User: Here are a glyoxalase from Flavobacteriales and a nanobody designed against it.

Target: MDKVRPNLPESLVEGNLKEEELFQNMVLRPVIKMQHDILILRVQSHFLSKKVVFHMLDKKKRINAIESAFQNDNQFKKEIQGMILGQLTKEEFLTYLKSERSINKRIIQMVRNRMLDSILELS

Starting nanobody: QVQLQESGGGLVQAGGSLTLSCAVSGLTESYPIRGWFRQAPGKEREFVAAIYLRYGATYYTDSVKGRFTISRDNAKNTVFLQMNSLKPEDTAVYYCAAFRFGYDDSSSSIKLYVYWGQGTQVTVSS

Modelled complex:
């Protein structure tokens, strides 16, 4: 009689990229989507505090302002990362702690891209 | 005891539809994702679709996007795969999965930890 047992720790899915792709799309992306409205507010508040009148900028300048914040403002980046990481389950957070640098970078890339895709909401 | 029981497989003509279901028992919230994988003869098992139970977020492999839909009934601990516009290339054993992410220190990589179902055959004739 063959019983289903917990599998070996190795996945049948080949290679690190598939597991990382699944983590990104099943863990990070849903959390970022869930946090969308407060991410919009966080970005708007950031530009207000920097005295940037975002709605008066043309599209190219809006894009540049977003990219600069996500590239150059370390405090802002840490705030964004915290808003996402705080929503992880315990097991997801333990996984994160083993790959902090990579996942932190991915979060910033994903949130930046989401804000660029939502640029009209930021006005 | 963790059990995953698939049903709904069978023989269908190309262009047809099938609905797979998978009843899950014995799992806790530590395995928050349900999915479907498939394995054609002579090929490696491949990811098809997944749903995060709490959030309802879904993800699909490219070859099934727009044709397959994963859904769940949390009250019955059941996950479904609606397969439309079936092609002969979809012929495989379909495995229900419940999984979580972890980290494997030996390979320094994120790994899936998976409970597998027994599989159900889907055959799409041309």
């Amino acid at each position: 009689m063959d019983k289903v047992r917990p599998n070996l720790p190795e996945s049948l899915v080949e290679g690190n990229l598939k597991e990382e792709e699944l983590f990104q799309n099943m863990v990070l992306r849903p959390v970022i989507k869930m946090q969308h409205d407060i991410l919009i507010l966080r970005v708007q508040s950031h530009f207000l505090s920097k005295k940037v009148v975002f709605h008066m900028l043309d599209k190219k300048k809006r894009i540049n302002a977003i990219e600069s914040a996500f590239q150059n403002d370390n405090q802002f980046k840490k705030e964004i990362q915290g808003m996402i990481l705080g929503q992880l389950t315990k097991e997801e957070f333990l996984t994160y702690l083993k790959s902090e640098r990579s996942i932190n970078k991915r979060i910033i890339q994903m949130v930046r891209n989401r804000m660029l895709d939502s640029i009209l909401e930021l006005s | 005891q963790v059990q995953l029981q698939e049903s709904g497989g069978g023989l269908v003509q190309a262009g047809g539809s099938l609905t797979l279901s998978c009843a899950v028992s014995g799992l806790t919230e530590s395995y928050p994702i349900r999915g479907w994988f498939r394995q054609a003869p002579g090929k490696e098992r491949e990811f098809v679709a997944a749903i995060y139970l709490r959030y309802g977020a879904t993800y699909y492999t490219d070859s099934v996007k727009g044709r397959f839909t994963i859904s769940r009934d949390n009250a019955k601990n059941t996950v479904f795969l609606q397969m439309n516009s079936l092609k002969p290339e979809d012929t495989a054993v379909y495995y229900c999965a419940a999984f979580r992410f972890g980290y494997d220190d030996s390979s320094s990589s994120i790994k899936l930890y998976v409970y597998w179902g027994q599989g159900t055959q889907v055959t799409v004739s041309s």

How does the nanobody sit?

Advisor: Its CDR2 residues Tyr52, Tyr55 and Tyr59 cover the target's helical stretch from Glu21 to Met34. In CDR3, Phe101 meets target Leu22, Phe23 and Val27, while Tyr113 and Tyr115 reach the target's N-terminal segment. Numbering is sequential along each chain. All structures and outcomes here are computed, not measured.

User: What would you expect Y59T, S109Q, K111Y and Y113T together to do to binding?

Advisor: Probably weaken it greatly. Binder Tyr59 hydrogen-bonds to target Glu21 and covers Leu22, Asn25 and Met26; the shorter threonine keeps only Met26. Thr113 loses target Pro9, and the nanobody shifts. Lost aromatic surface may matter, but no substitution is isolated.

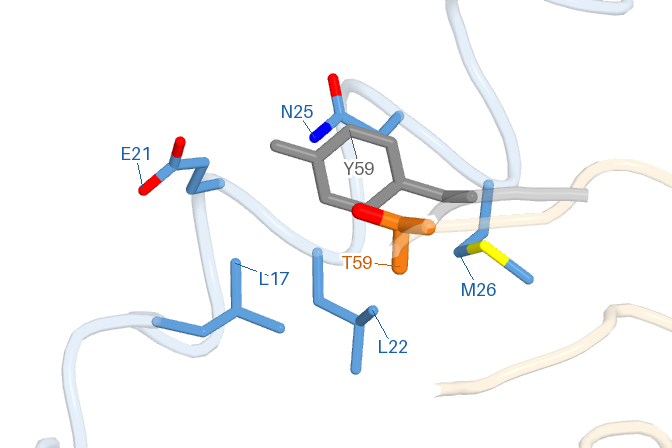
Y59T near target Glu21, Leu22 and Met26, with the old side chain gray, the new one orange and target residues blue. Dashes in these pictures mark polar contacts in a single prediction; the text goes by what most predictions agree on, which may be fewer bonds.

User: Is the Y55F, Y103S, K111G, Y113L mutant an improvement or a regression?

Advisor: A predicted improvement, and all four carry forward into the running best. Binder Phe55 keeps target Pro30 and Val31, a nonpolar patch suited to its ring, while Ser103, Gly111 and Leu113 only graze the target. The nanobody repositions, bringing its Val2 to target Asn7 and its Tyr31 to Pro9. The credit cannot be divided.

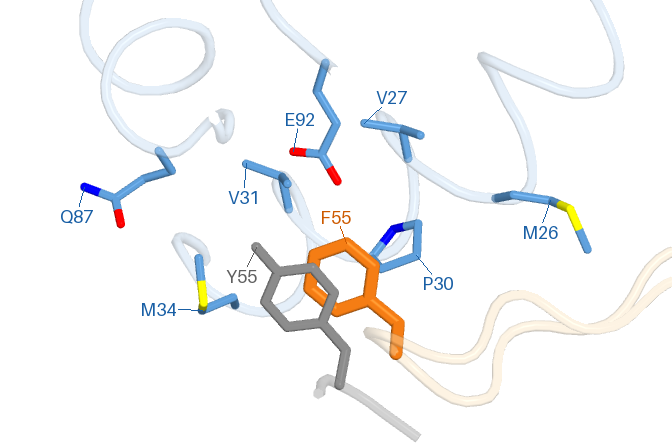
Y55F near target Pro30, Val31 and Met34.

User: How would Y31R, F99E, S103F and L113N change engagement with the target?

Advisor: They are predicted to weaken it sharply, leaving no reliable placement. Binder Tyr31 and Phe99 rest against target Pro9 and Leu22, so charged replacements plausibly suit those nonpolar partners poorly.

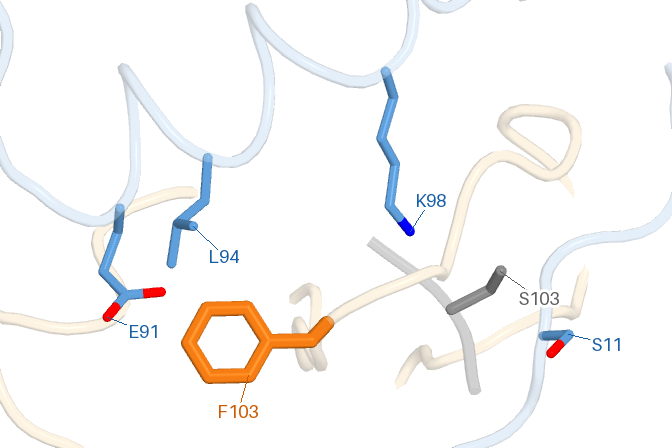
S103F overlaid on the earlier pose, near target Ser11, Leu94 and Lys98.

User: What should Y115R do to binding strength?

Advisor: Probably weaken it. The binder's Tyr115 lies along target Asn7, Leu8 and Pro9 in CDR3's stretch of the interface. Arginine retains only Asn7, through a hydrogen bond, which apparently cannot replace the ring's broad contact.

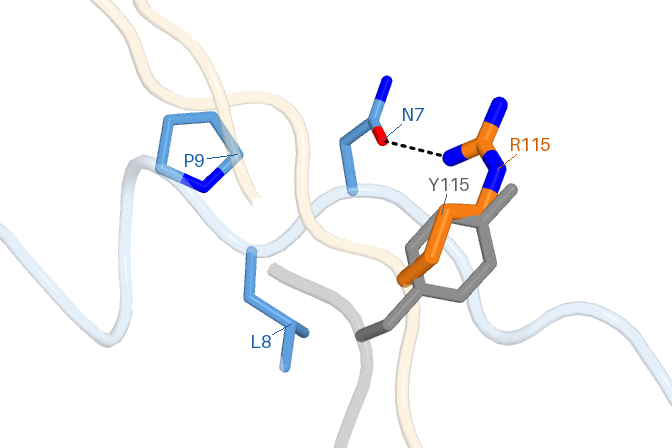
Y115R near target Asn7, Leu8 and Pro9.

User: Does V114A improve on the running best or fall behind?

Advisor: It improves on it in the prediction and is kept. Like valine, binder Ala114 pairs its backbone with target Glu10 and touches Leu12. Neighboring Leu113 now settles against target Pro9 and Glu10, so the smaller side chain may let this stretch fit more closely.

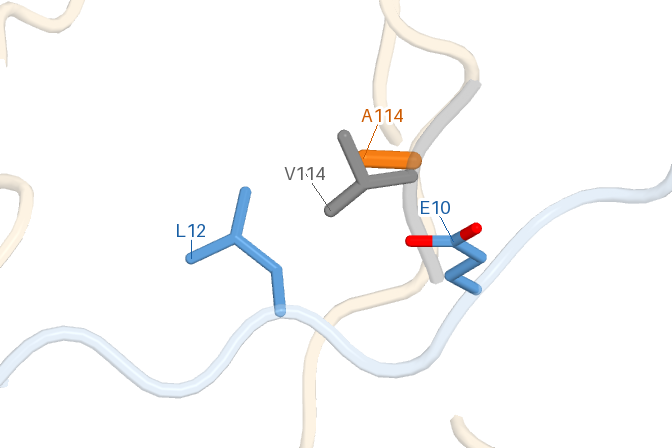
V114A near target Glu10 and Leu12.

User: How would R54N, A57M, I110V and L112I affect engagement?

Advisor: The modelled engagement is far weaker, with no dependable pose. Binder Arg54 forms a salt bridge with target Glu92, which neutral asparagine cannot. Binder Leu112 pairs its backbone with target Leu12 and nestles against Leu17 and Leu22, where different branching might fit badly.

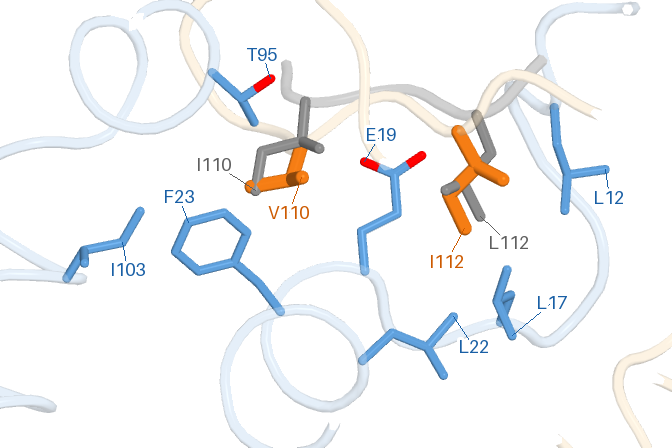
I110V and L112I near target Leu12, Glu19, Leu22 and Thr95.

User: What do you expect from Y31R, I51L, Y52V and L113I?

Advisor: Probably much weaker binding. Binder Tyr52 covers target Met26 and Val27 and hydrogen-bonds to Glu92; valine keeps only Met26. The other three new residues make no lasting contact, and the nanobody moves.

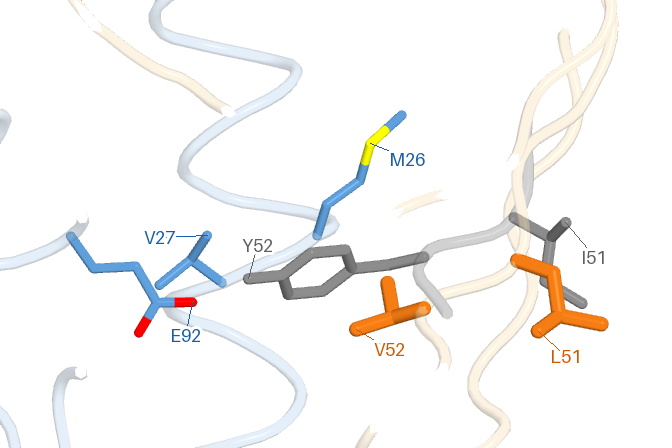
Y52V and I51L near target Met26, Val27 and Glu92.

User: Is Y52D alone a step forward or back?

Advisor: A large predicted step back. Aspartate gives up the ring's contacts with target Met26 and Val27 and puts a negative charge beside Glu92, the former hydrogen-bond partner. Repulsion and lost packing probably both contribute, and the pose changes.

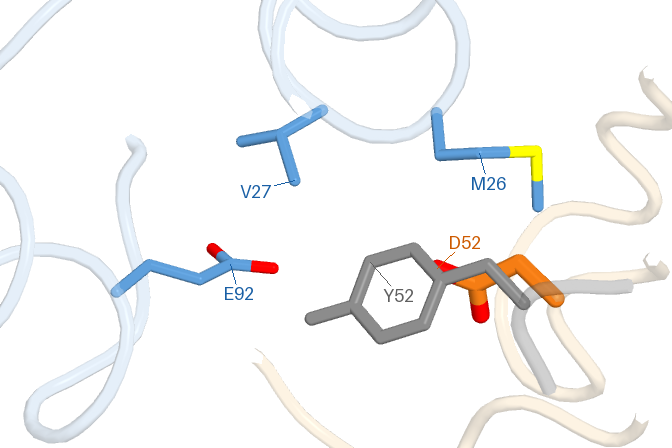
Y52D near target Met26, Val27 and Glu92.

User: How would G111Y change engagement?

Advisor: It is expected to weaken it. Binder Gly111 only brushes target Glu19, whereas tyrosine reaches Leu12 and Lys98. However, binder Phe37 loses target Leu12 and Glu14, suggesting that the added bulk disturbs the surrounding fit.

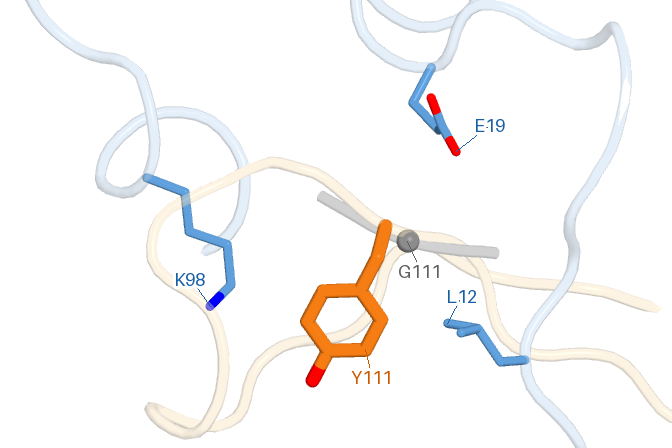
G111Y near target Leu12, Glu19 and Lys98.

User: What would F99L, S108P, G111S and L113I do to binding?

Advisor: Probably weaken it. Leucine at binder position 99 scarcely reaches target Leu12, which phenylalanine contacts, and binder Ala114 loses Leu12 too. Ile113 keeps target Pro9, while positions 108 and 111 remain peripheral. Poorer coverage of Leu12 is one possible cause.

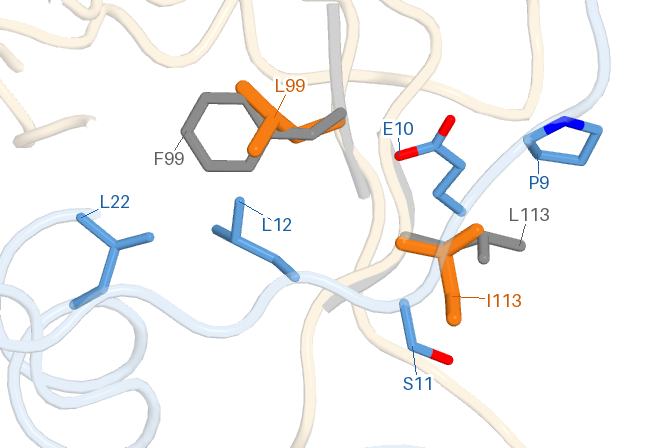
L113I and F99L near target Pro9, Ser11 and Leu12.

User: Is Y115M an improvement or a regression?

Advisor: A large predicted regression. Methionine leaves target Asn7, Leu8 and Pro9 for Glu10. As with arginine, binder Val2 and Tyr31 lose their target partners, so a flexible chain seems a poor substitute for this ring, even when nonpolar.

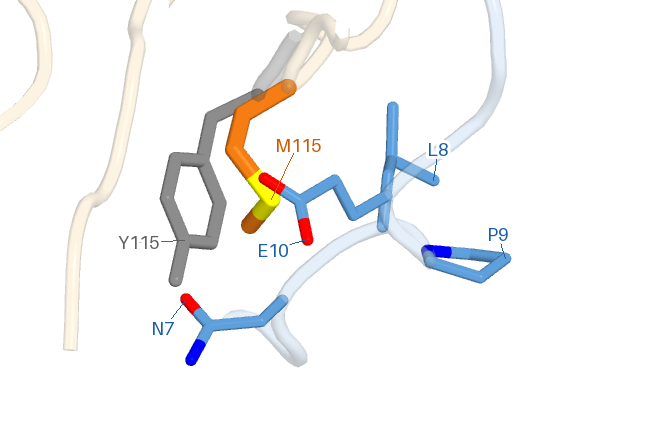
Y115M near target Asn7, Leu8, Pro9 and Glu10.

User: How would Y31Q, I51D, S108D and L112M alter engagement?

Advisor: They weaken it severely in the prediction, and no trustworthy complex emerges. The mutant removes the binder ring against target Pro9, reshapes the well-enclosed Leu112 and adds negative charge. Any of these could be responsible.

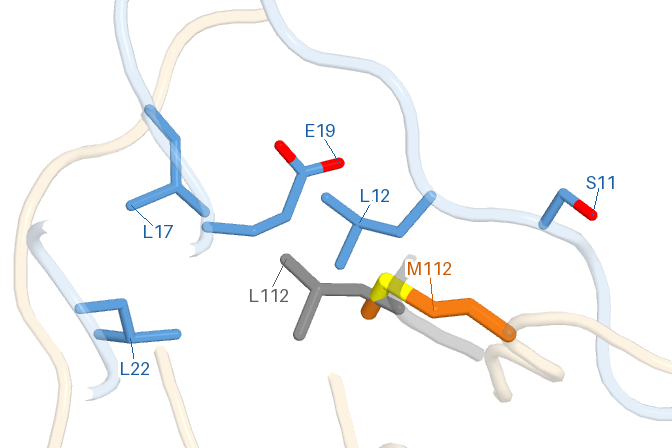
L112M overlaid on the earlier pose, near target Leu12, Leu17 and Leu22.

User: What would you expect of G111P?

Advisor: Probably far weaker binding. Proline loses even glycine's light contact with target Glu19, and the nanobody shifts, pulling its Tyr31 off target Pro9. The rigid ring may forbid a backbone shape that CDR3 needs here.

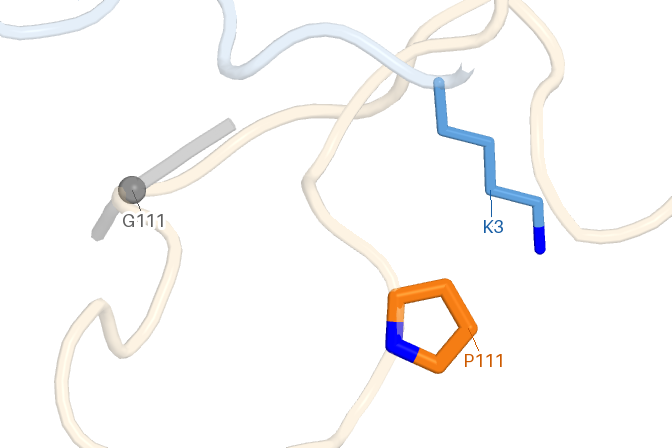
G111P near target Lys3, with the old binder overlaid on the new pose.

User: Is the Y31F, F99L, F101I, G111S mutant better or worse than the running best?

Advisor: Much worse, as modelled. Yet binder Phe31 keeps target Pro9, and Ile101 keeps Leu22, Phe23 and Thr95. Leu99 again loosens from target Leu12, and binder Arg45 loses contact with Glu14, but the contacts do not clearly explain so large a drop.

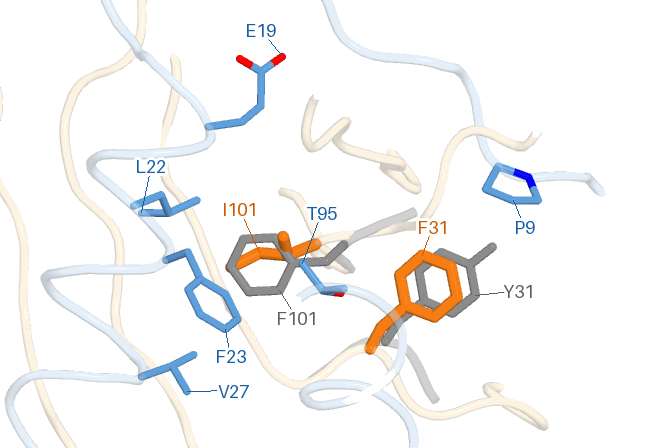
F101I and Y31F near target Pro9, Leu22, Phe23 and Thr95.

User: How would Y52F, F55V, S108Y and L112V change engagement?

Advisor: Predicted engagement falls steeply, without a credible pose. Binder Phe52 lacks the hydroxyl that bonds to target Glu92, and valines at 55 and 112 offer less surface to their nonpolar partners. Their separate effects are unknown.

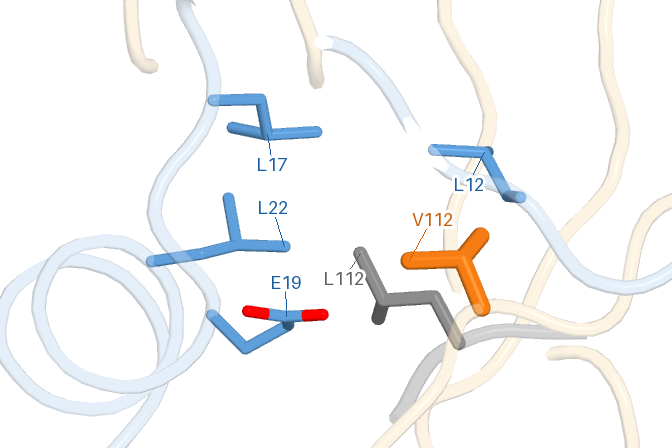
L112V overlaid on the earlier pose, near target Leu12, Leu17 and Leu22.

User: What should R54T, F101V, G111H and Y115D do to binding?

Advisor: Probably weaken it drastically; the nanobody's position becomes uncertain. The mutant removes the charge facing target Glu92 and the rings against Phe23 and Pro9, and adds bulk at binder position 111. These may compound one another.

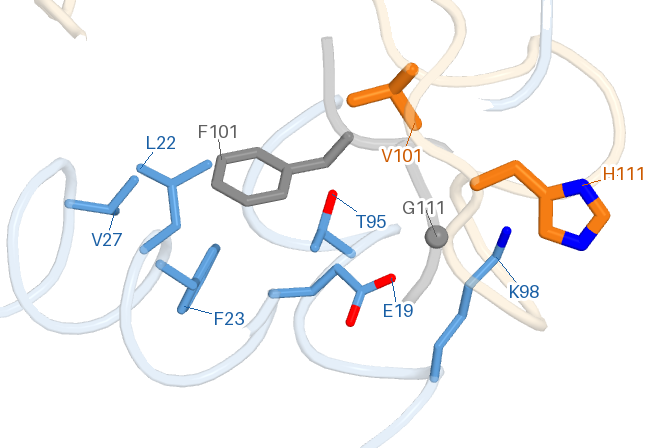
F101V and G111H overlaid on the earlier pose, near target Glu19, Leu22 and Phe23.

User: Is D104S an improvement or a regression?

Advisor: Neither; it is predicted to perform on par and is not kept. Binder Asp104 has no stable partner, while serine hydrogen-bonds to the backbone of target Leu94 and touches Leu97. These new contacts bring no evident gain.

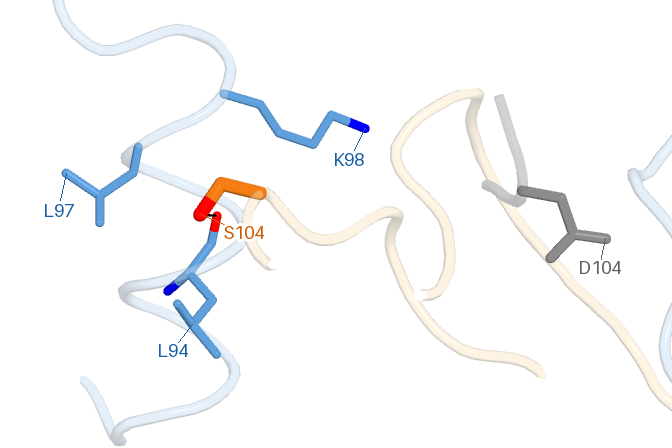
D104S near target Leu94, Leu97 and Lys98, with the old binder overlaid on the new pose.

User: Which design comes out best?

Advisor: The one carrying Y55F, Y103S, K111G, Y113L and V114A. It is predicted to bind far better than the start, with a confidently modelled interface.

Final nanobody: QVQLQESGGGLVQAGGSLTLSCAVSGLTESYPIRGWFRQAPGKEREFVAAIYLRFGATYYTDSVKGRFTISRDNAKNTVFLQMNSLKPEDTAVYYCAAFRFGSDDSSSSIGLLAYWGQGTQVTVSS

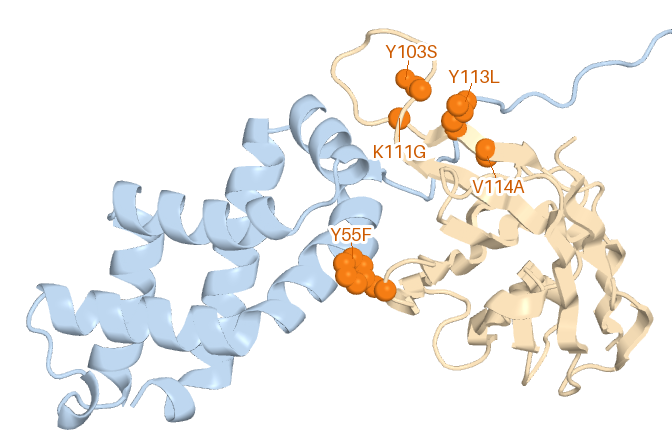
The final complex, with the target pale blue, the binder pale orange and side chains that differ from the start as orange spheres.

User: What does this target want from a binder?

Advisor: The predictions favor a CDR3 that follows the target's Asn7 to Leu12 loop, pairing backbones through binder residues 112 and 114. Single substitutions support tyrosine at 115, small alanine at 114, glycine at 111, and tyrosine at 52, where it offers both a ring for target Met26 and Val27 and a hydroxyl for Glu92.

With less certainty, since they change only in groups, the predictions also favor binder Leu112, Phe99 and Phe101 against the target's leucines and Phe23, rings at 31, 55 and 59, and Arg54 opposite Glu92. They disfavor negative charge beside Glu92, flexible replacements for Tyr115, and bulk or proline at 111, even where a larger side chain adds contacts.